Side-chain substitutions in a nanobody against an archaeal UPF0033 protein

Target, a UPF0033 domain-containing protein from Archaea: MGGEKIDLKPLEENRYELDVRGYSCPYPEVFARRALEKIDSGEILELKLDNKPSCERVPLAVEEEGHECLDVDQLEKALWIIRIRKKIN

Starting nanobody, numbered sequentially along the chain: EVQLVESGGGLVQPGGSLTLSCAASGFTFEFSNMAWYRQAPGKKRELVAGISLVGKIKYMDSVKGRFTISRDNAKNSVYLQMNSLRAEDTAVYYCARVLGIWRPDEDDVTSWGQGTLVTVSS

Structure prediction before any mutation:
Amino acid sequence: MGGEKIDLKPLEENRYELDVRGYSCPYPEVFARRALEKIDSGEILELKLDNKPSCERVPLAVEEEGHECLDVDQLEKALWIIRIRKKIN
Amino acid sequence: EVQLVESGGGLVQPGGSLTLSCAASGFTFEFSNMAWYRQAPGKKRELVAGISLVGKIKYMDSVKGRFTISRDNAKNSVYLQMNSLRAEDTAVYYCARVLGIWRPDEDDVTSWGQGTLVTVSS
Repeated sequence: MGGEKIDLKPLEENRYELDVRGYSCPYPEVFARRALEKIDSGEILELKLDNKPSCERVPLAVEEEGHECLDVDQLEKALWIIRIRKKIN
Repeated sequence: EVQLVESGGGLVQPGGSLTLSCAASGFTFEFSNMAWYRQAPGKKRELVAGISLVGKIKYMDSVKGRFTISRDNAKNSVYLQMNSLRAEDTAVYYCARVLGIWRPDEDDVTSWGQGTLVTVSS
């Protein structure tokens, strides 16, 4: 599994962005899980996606690991944002 | 425009039951976490039950086994079935759209309904 494509960008105040547009199942959920491993408890990951099937699958995957999907928002035809709060240990 | 409209409140005797309903509009309901809060006179508003966008459910301890939260994404609705009601359940009940259900922090509430009054008295 190639981890070199994860470009986790800090936003403001305990928030990070990961753009996984261009990838299909199962890579958006794999990359989301990997990104969540790299941030601290309670921090927010904003995941950019370009397709609705991934927007249905990623929330299930991250919730299965105990993280919390805060919302799924479509900003443009091919731009979806999923906001995820990393679980508190 | 986000709207949350509660119904089903009323006066009931201890031990009775009520079903609260919340009709939602103005947002993508299936992609939203939803909750019921309540506020008794002189108290802060508190989380009663939450249901996440993936169907996970949380209840406050005092209502576990008596209340049941559910959602119907086809009808854009969330429900609270309240059984075995007690005087301490008297409150205004609010439907809420929330960022999370596991932290009972009102700062996570993004939208509130108008509230529906539930009165439990003998």

Every structure and binding outcome described here was predicted by computation, and none was measured.

1. The first candidate carried N33W in CDR1, where asparagine had hydrogen-bonded to the backbone of target C69. With this substitution, what we saw was much looser predicted binding than in the starting design, which remained the parent. No reliable pose emerged. A bulky indole probably could not fit where a small amide had reached the target's strand.

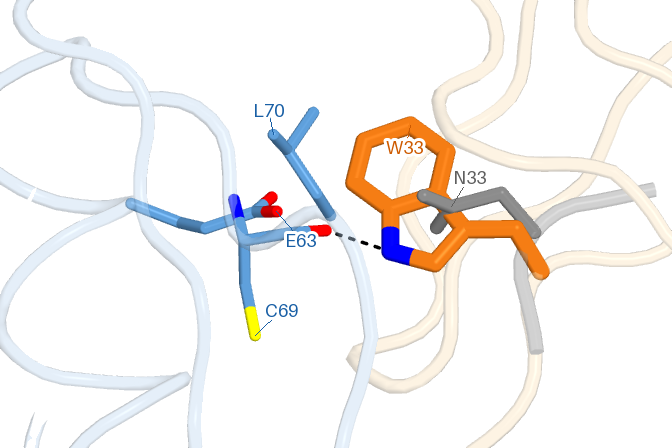
N33W beside target E63, C69 and L70, with the old side chain gray, the new one orange and target residues blue. Throughout, dashed lines are the polar contacts of just the one model drawn; the description keeps to bonds found in a majority of the models.

2. V54R replaced a CDR2 valine that had rested on P59, L60 and E63 of a target helix. In terms of binding, it presumably made the nanobody far inferior to the parent. The binder could not be placed with confidence, suggesting that this patch suited a compact nonpolar group better than a long, charged one.

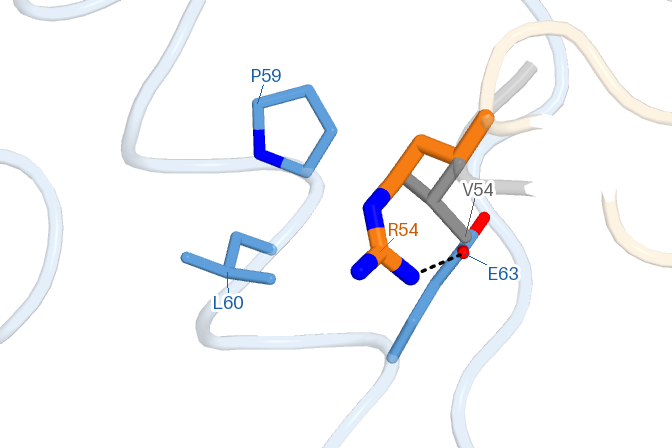
V54R with target P59, L60 and E63.

3. W102M changed a CDR3 tryptophan that had lain against target E68. Introducing it left predicted binding about intact, and the parent was kept. Methionine also lay against E68 and added a backbone hydrogen bond to it, while binder F31 reached target E56. The indole thus appeared dispensable.

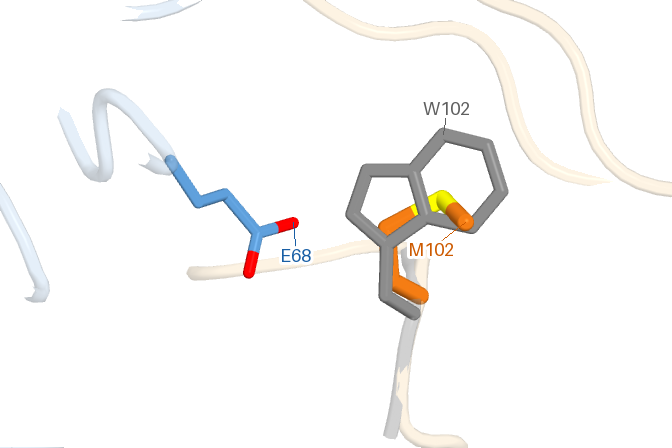
W102M next to target E68.

4. N33P/I101L/D108P altered three binder contacts: N33's hydrogen bond to target C69, I101's backbone bond to target E68, and D108's salt bridge with target R85. What followed was much looser modelled binding than the parent's, with no dependable pose. Proline lacks an amide hydrogen and restricts the backbone, so the loops may have been distorted, but no single substitution could be blamed.

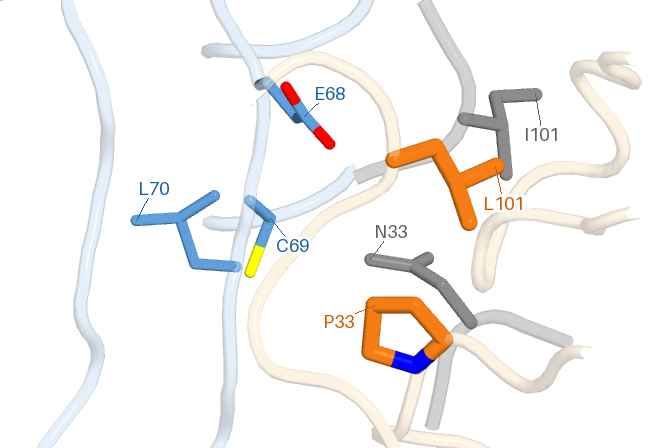
I101L and N33P with target E68, C69 and L70.

5. The next candidate was E30D/K56F/R103M. Binder E30 had paired with target K52, binder K56 had held target E63 through a salt bridge and a hydrogen bond to its backbone, and binder R103 had sat near the like-charged target R85. The set was predicted to be inferior to the parent, and its pose was uncertain. Losing the lysine's charge may have outweighed any relief of repulsion, though the effects were not separated.

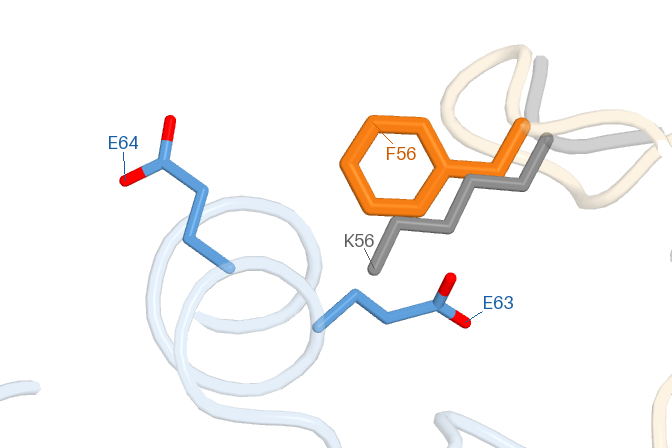
K56F near target E63 and E64.

6. S32H replaced a CDR1 serine that had no stable contact with the target. Introducing it raised predicted binding, and this candidate became the parent. Histidine leaned on target D71 and hydrogen-bonded to D73. Binder F31 gained contacts with target C55 and E56 and a backbone-to-backbone bond with V72, although binder K56 lost its packing against target E63. The longer polar side chain probably helped seat CDR1 along the target's strand.

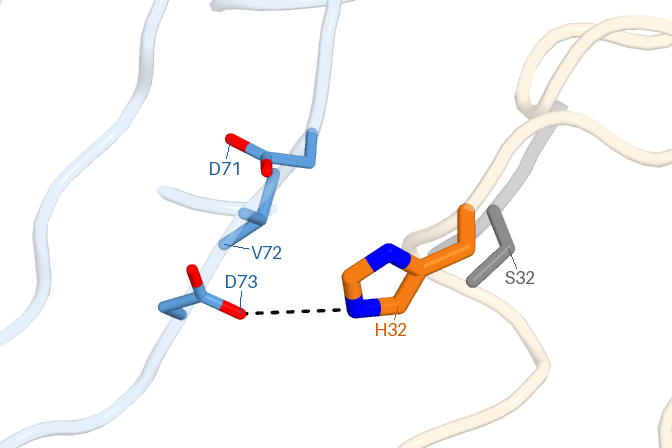
S32H with target D71, V72 and D73.

7. L53Y changed a CDR2 leucine nestled among target P59, C69 and D71. On introducing it, we saw far looser computed binding than the parent's. No trustworthy pose was found, perhaps because the rigid, polar-tipped ring fitted poorly in the leucine's space.

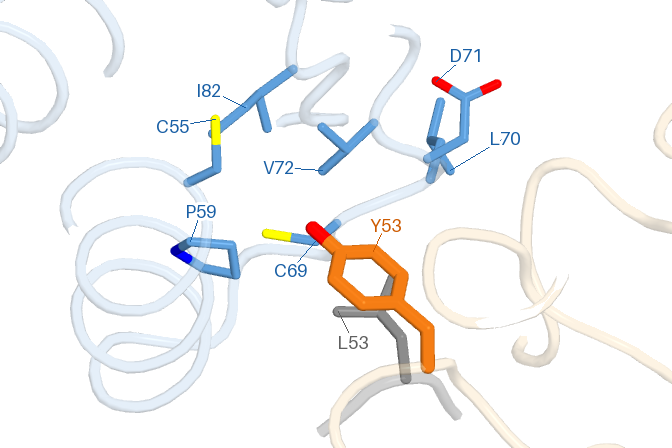
L53Y amid target residues including P59, C69, D71 and V72.

8. D108E lengthened a CDR3 aspartate that, in this parent, only grazed target R85. The substitution presumably made the binder superior, and it was carried forward. Glutamate formed a salt bridge with R85, plausibly because its extra methylene gave the charge enough reach. Binder K56 again packed against target E63, while binder E30 and F31 lost their contacts with target K52, and E30 no longer lay near the like-charged target E56.

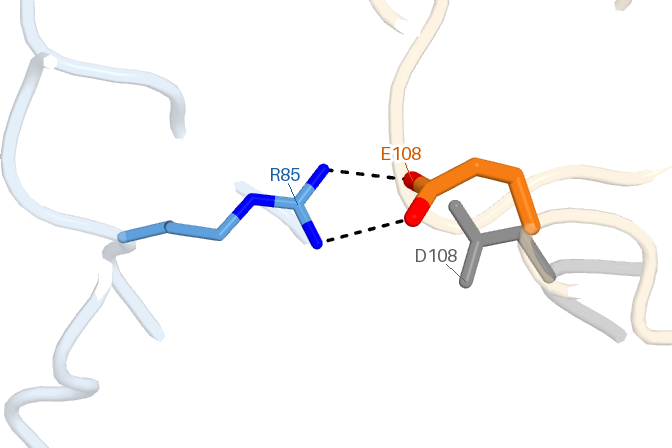
D108E beside target R85.

9. F31Y/I101Y/E108Y put tyrosine at three sites. Binder F31 had touched target V72 and W80, I101 had bonded through its backbone to target E68, and E108 had paired with target R85. Introducing the set sharply lowered expected binding relative to the parent and left no credible pose. Tyrosine could not preserve the salt bridge, which was one possible cause.

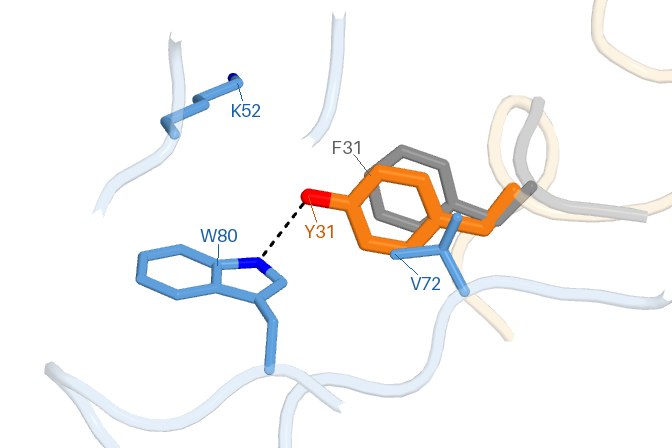
F31Y with target K52, V72 and W80.

10. F31Y was then tried alone, where phenylalanine had rested on target V72 and W80 and shared a backbone hydrogen bond with V72. What we saw was roughly steady predicted binding, so the parent stayed. Tyrosine kept these contacts. The hydroxyl seemed tolerated, which pointed to the other substitutions as the source of the previous candidate's loss.

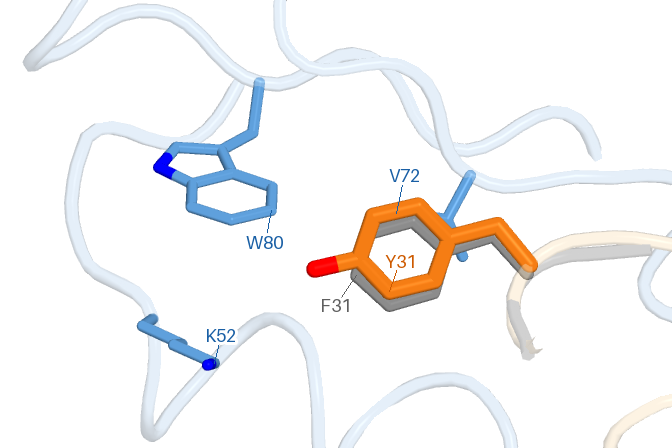
F31Y near target K52, V72 and W80.

11. L99I/I101V/R103K altered CDR3, where L99 had brushed target E68, C69 and L70, I101 had bonded to target E68, and R103 had lain against target R85. In predicted binding, the result was far inferior to the parent. I99 packed against target L70, V101 kept the backbone bond, and K103 still put positive charge near R85. Binder H32 lost its packing on target D71, and binder K56 its salt bridge with target E63, so the substitutions together may have shifted the other loops.

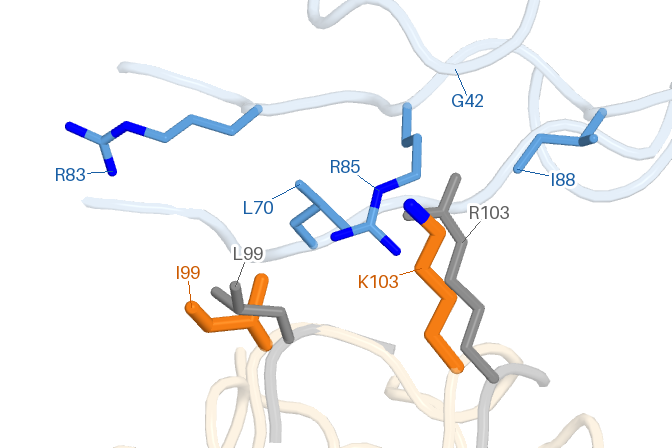
L99I and R103K with target residues including L70, R83 and R85.

12. F31Y/R103S/D105S changed the ring on target V72 and W80, the arginine beside target R85, and an aspartate with no lasting target contact. Introducing it raised modelled binding, giving a new parent. Y31 preserved the old contacts, and neither serine steadily touched the target. Since F31Y alone had been neutral, relief of repulsion between the arginines was a likely reason, although R103S was not separated from D105S.

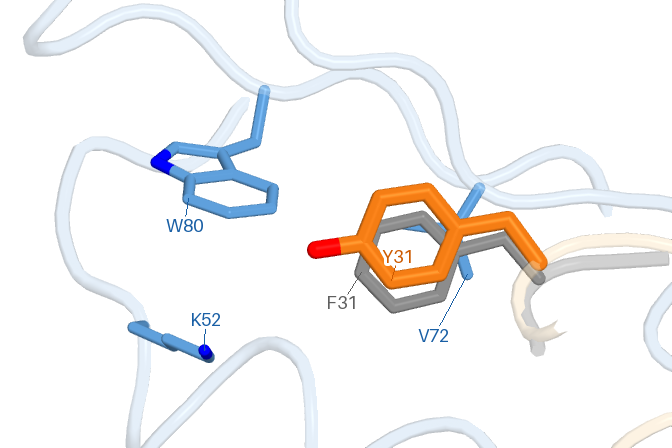
F31Y alongside target K52, V72 and W80.

13. K56R/I57T/E108D replaced the lysine holding target E63, an isoleucine without steady target contact, and the glutamate paired with target R85. With these, we saw looser predicted binding than the parent's. Arginine kept the E63 interactions and binder Y31 gained a hydrogen bond to target W80, but D108 lost the salt bridge. This agreed with candidate 8 on the value of reach, though the other substitutions may have contributed.

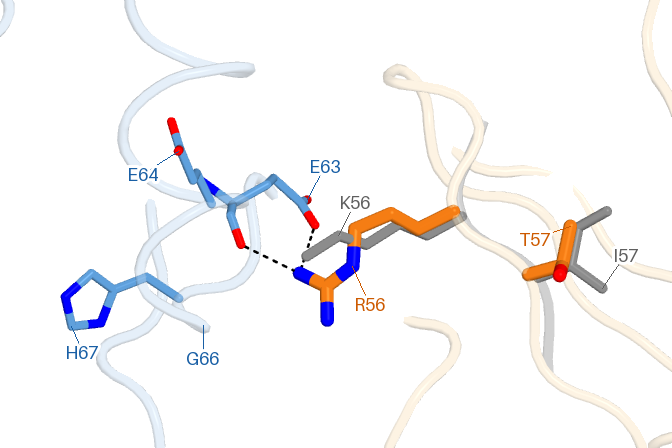
K56R and I57T with target E63, E64, G66 and H67.

14. W102E replaced the tryptophan lying on target E68. It presumably left the binder on par with the parent, which was retained. Despite the like charges, glutamate packed against E68 and made a backbone hydrogen bond to it. Binder Y31 traded packing on target W80 for a hydrogen bond, and binder N33 lost its bond to the backbone of target L70. As with methionine, side-chain identity seemed to matter little here.

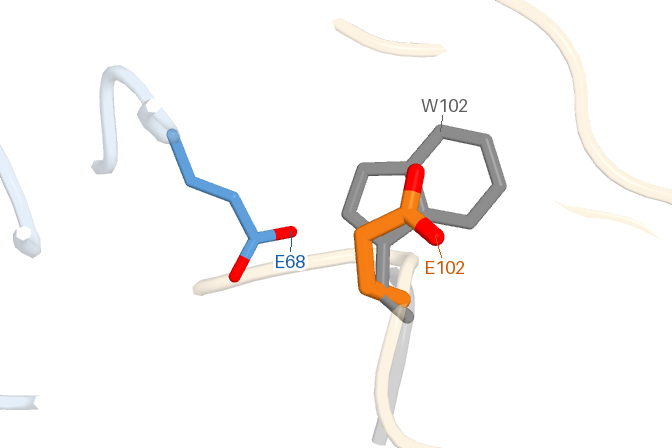
W102E next to target E68.

15. L53V/L99Y/G100H shortened the leucine on target P59, C69 and D71 and enlarged two CDR3 residues. Of these, L99 had skimmed target C69, L70 and R85, and G100 had skimmed target E68 and L70. Introducing the set greatly lowered computed binding against the parent, and no convincing pose remained. Lost packing in CDR2 or crowding in CDR3 could each have been responsible.

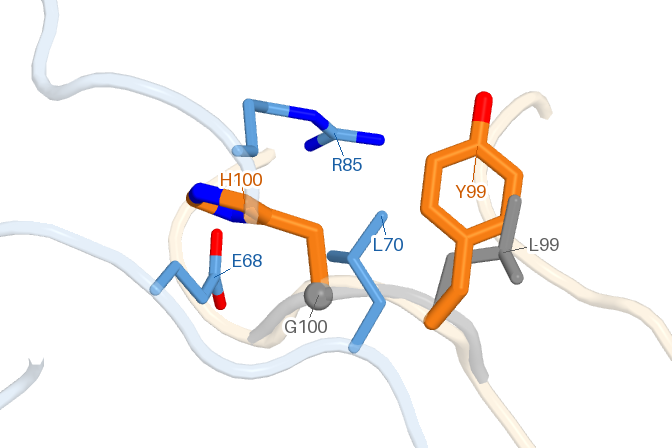
L99Y and G100H laid onto the parent's pose, with target E68, L70 and R85.

16. L53Y returned on the current parent, whose leucine still touched target P59, C69 and D71. What we saw was again much looser predicted binding. This time tyrosine kept those contacts and added target V72, but binder Y31 lost its packing on target W80, and binder N33 its bond to target L70. The larger ring apparently made room at CDR1's expense.

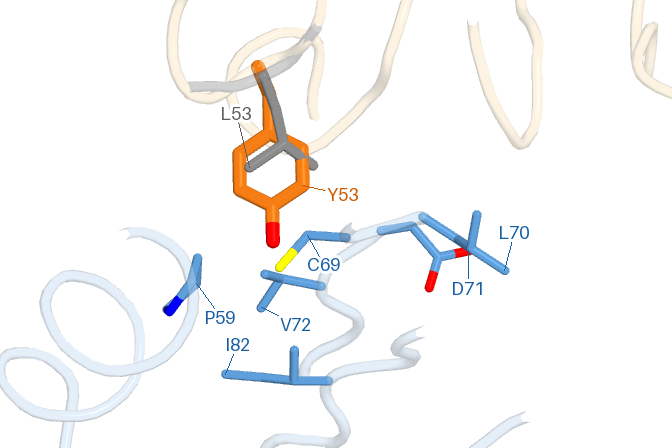
L53Y among target P59, C69, L70, D71, V72 and I82.

17. I101N replaced the isoleucine whose backbone bonded to target E68. In terms of expected binding, it made the nanobody far inferior to the parent. Asparagine kept the bond and added packing on E68, and binder Y31 gained a hydrogen bond to target W80, so the contacts did not explain the loss. Isoleucine may have supported the loop's own shape.

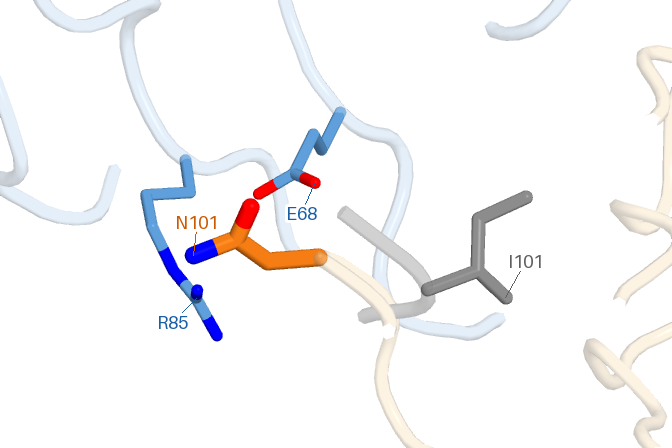
I101N with target E68 and R85.

The best design was candidate 12, which carried F31Y/S32H/R103S/D105S/D108E relative to the start. It had a confidently modelled interface and was predicted to bind far better than the starting nanobody.

Final sequence: EVQLVESGGGLVQPGGSLTLSCAASGFTFEYHNMAWYRQAPGKKRELVAGISLVGKIKYMDSVKGRFTISRDNAKNSVYLQMNSLRAEDTAVYYCARVLGIWSPSEDEVTSWGQGTLVTVSS

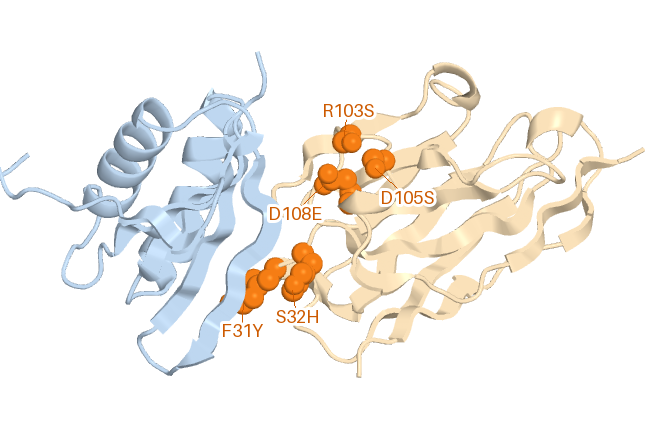
The whole final complex, with the target pale blue, the binder pale orange and side chains that differ from the start as orange spheres.

The predictions favored a binder that hydrogen-bonded along the target's strand from E68 to V72 and packed against the neighboring helix. In CDR1, this meant phenylalanine or tyrosine at 31 against target V72 and W80, and a small amide at 33 for the backbone of target C69 and L70. Histidine at 32 helped when introduced, although its contacts were not among the steady ones in the final model. In CDR2, the favored residues were leucine at 53 and valine at 54 around target P59, with a positive side chain at 56 for target E63. In CDR3, they were isoleucine at 101, glutamate at 108 to reach target R85, and probably a small neutral residue at 103. Position 102 accepted quite different side chains.

The predictions argued against bulky replacements at binder positions 33, 53 and 54, asparagine at 101, and a shorter acid at 108. Less certainly, because these were only tested in combinations, they also disfavored prolines at 33 and 108 and a positive charge beside target R85.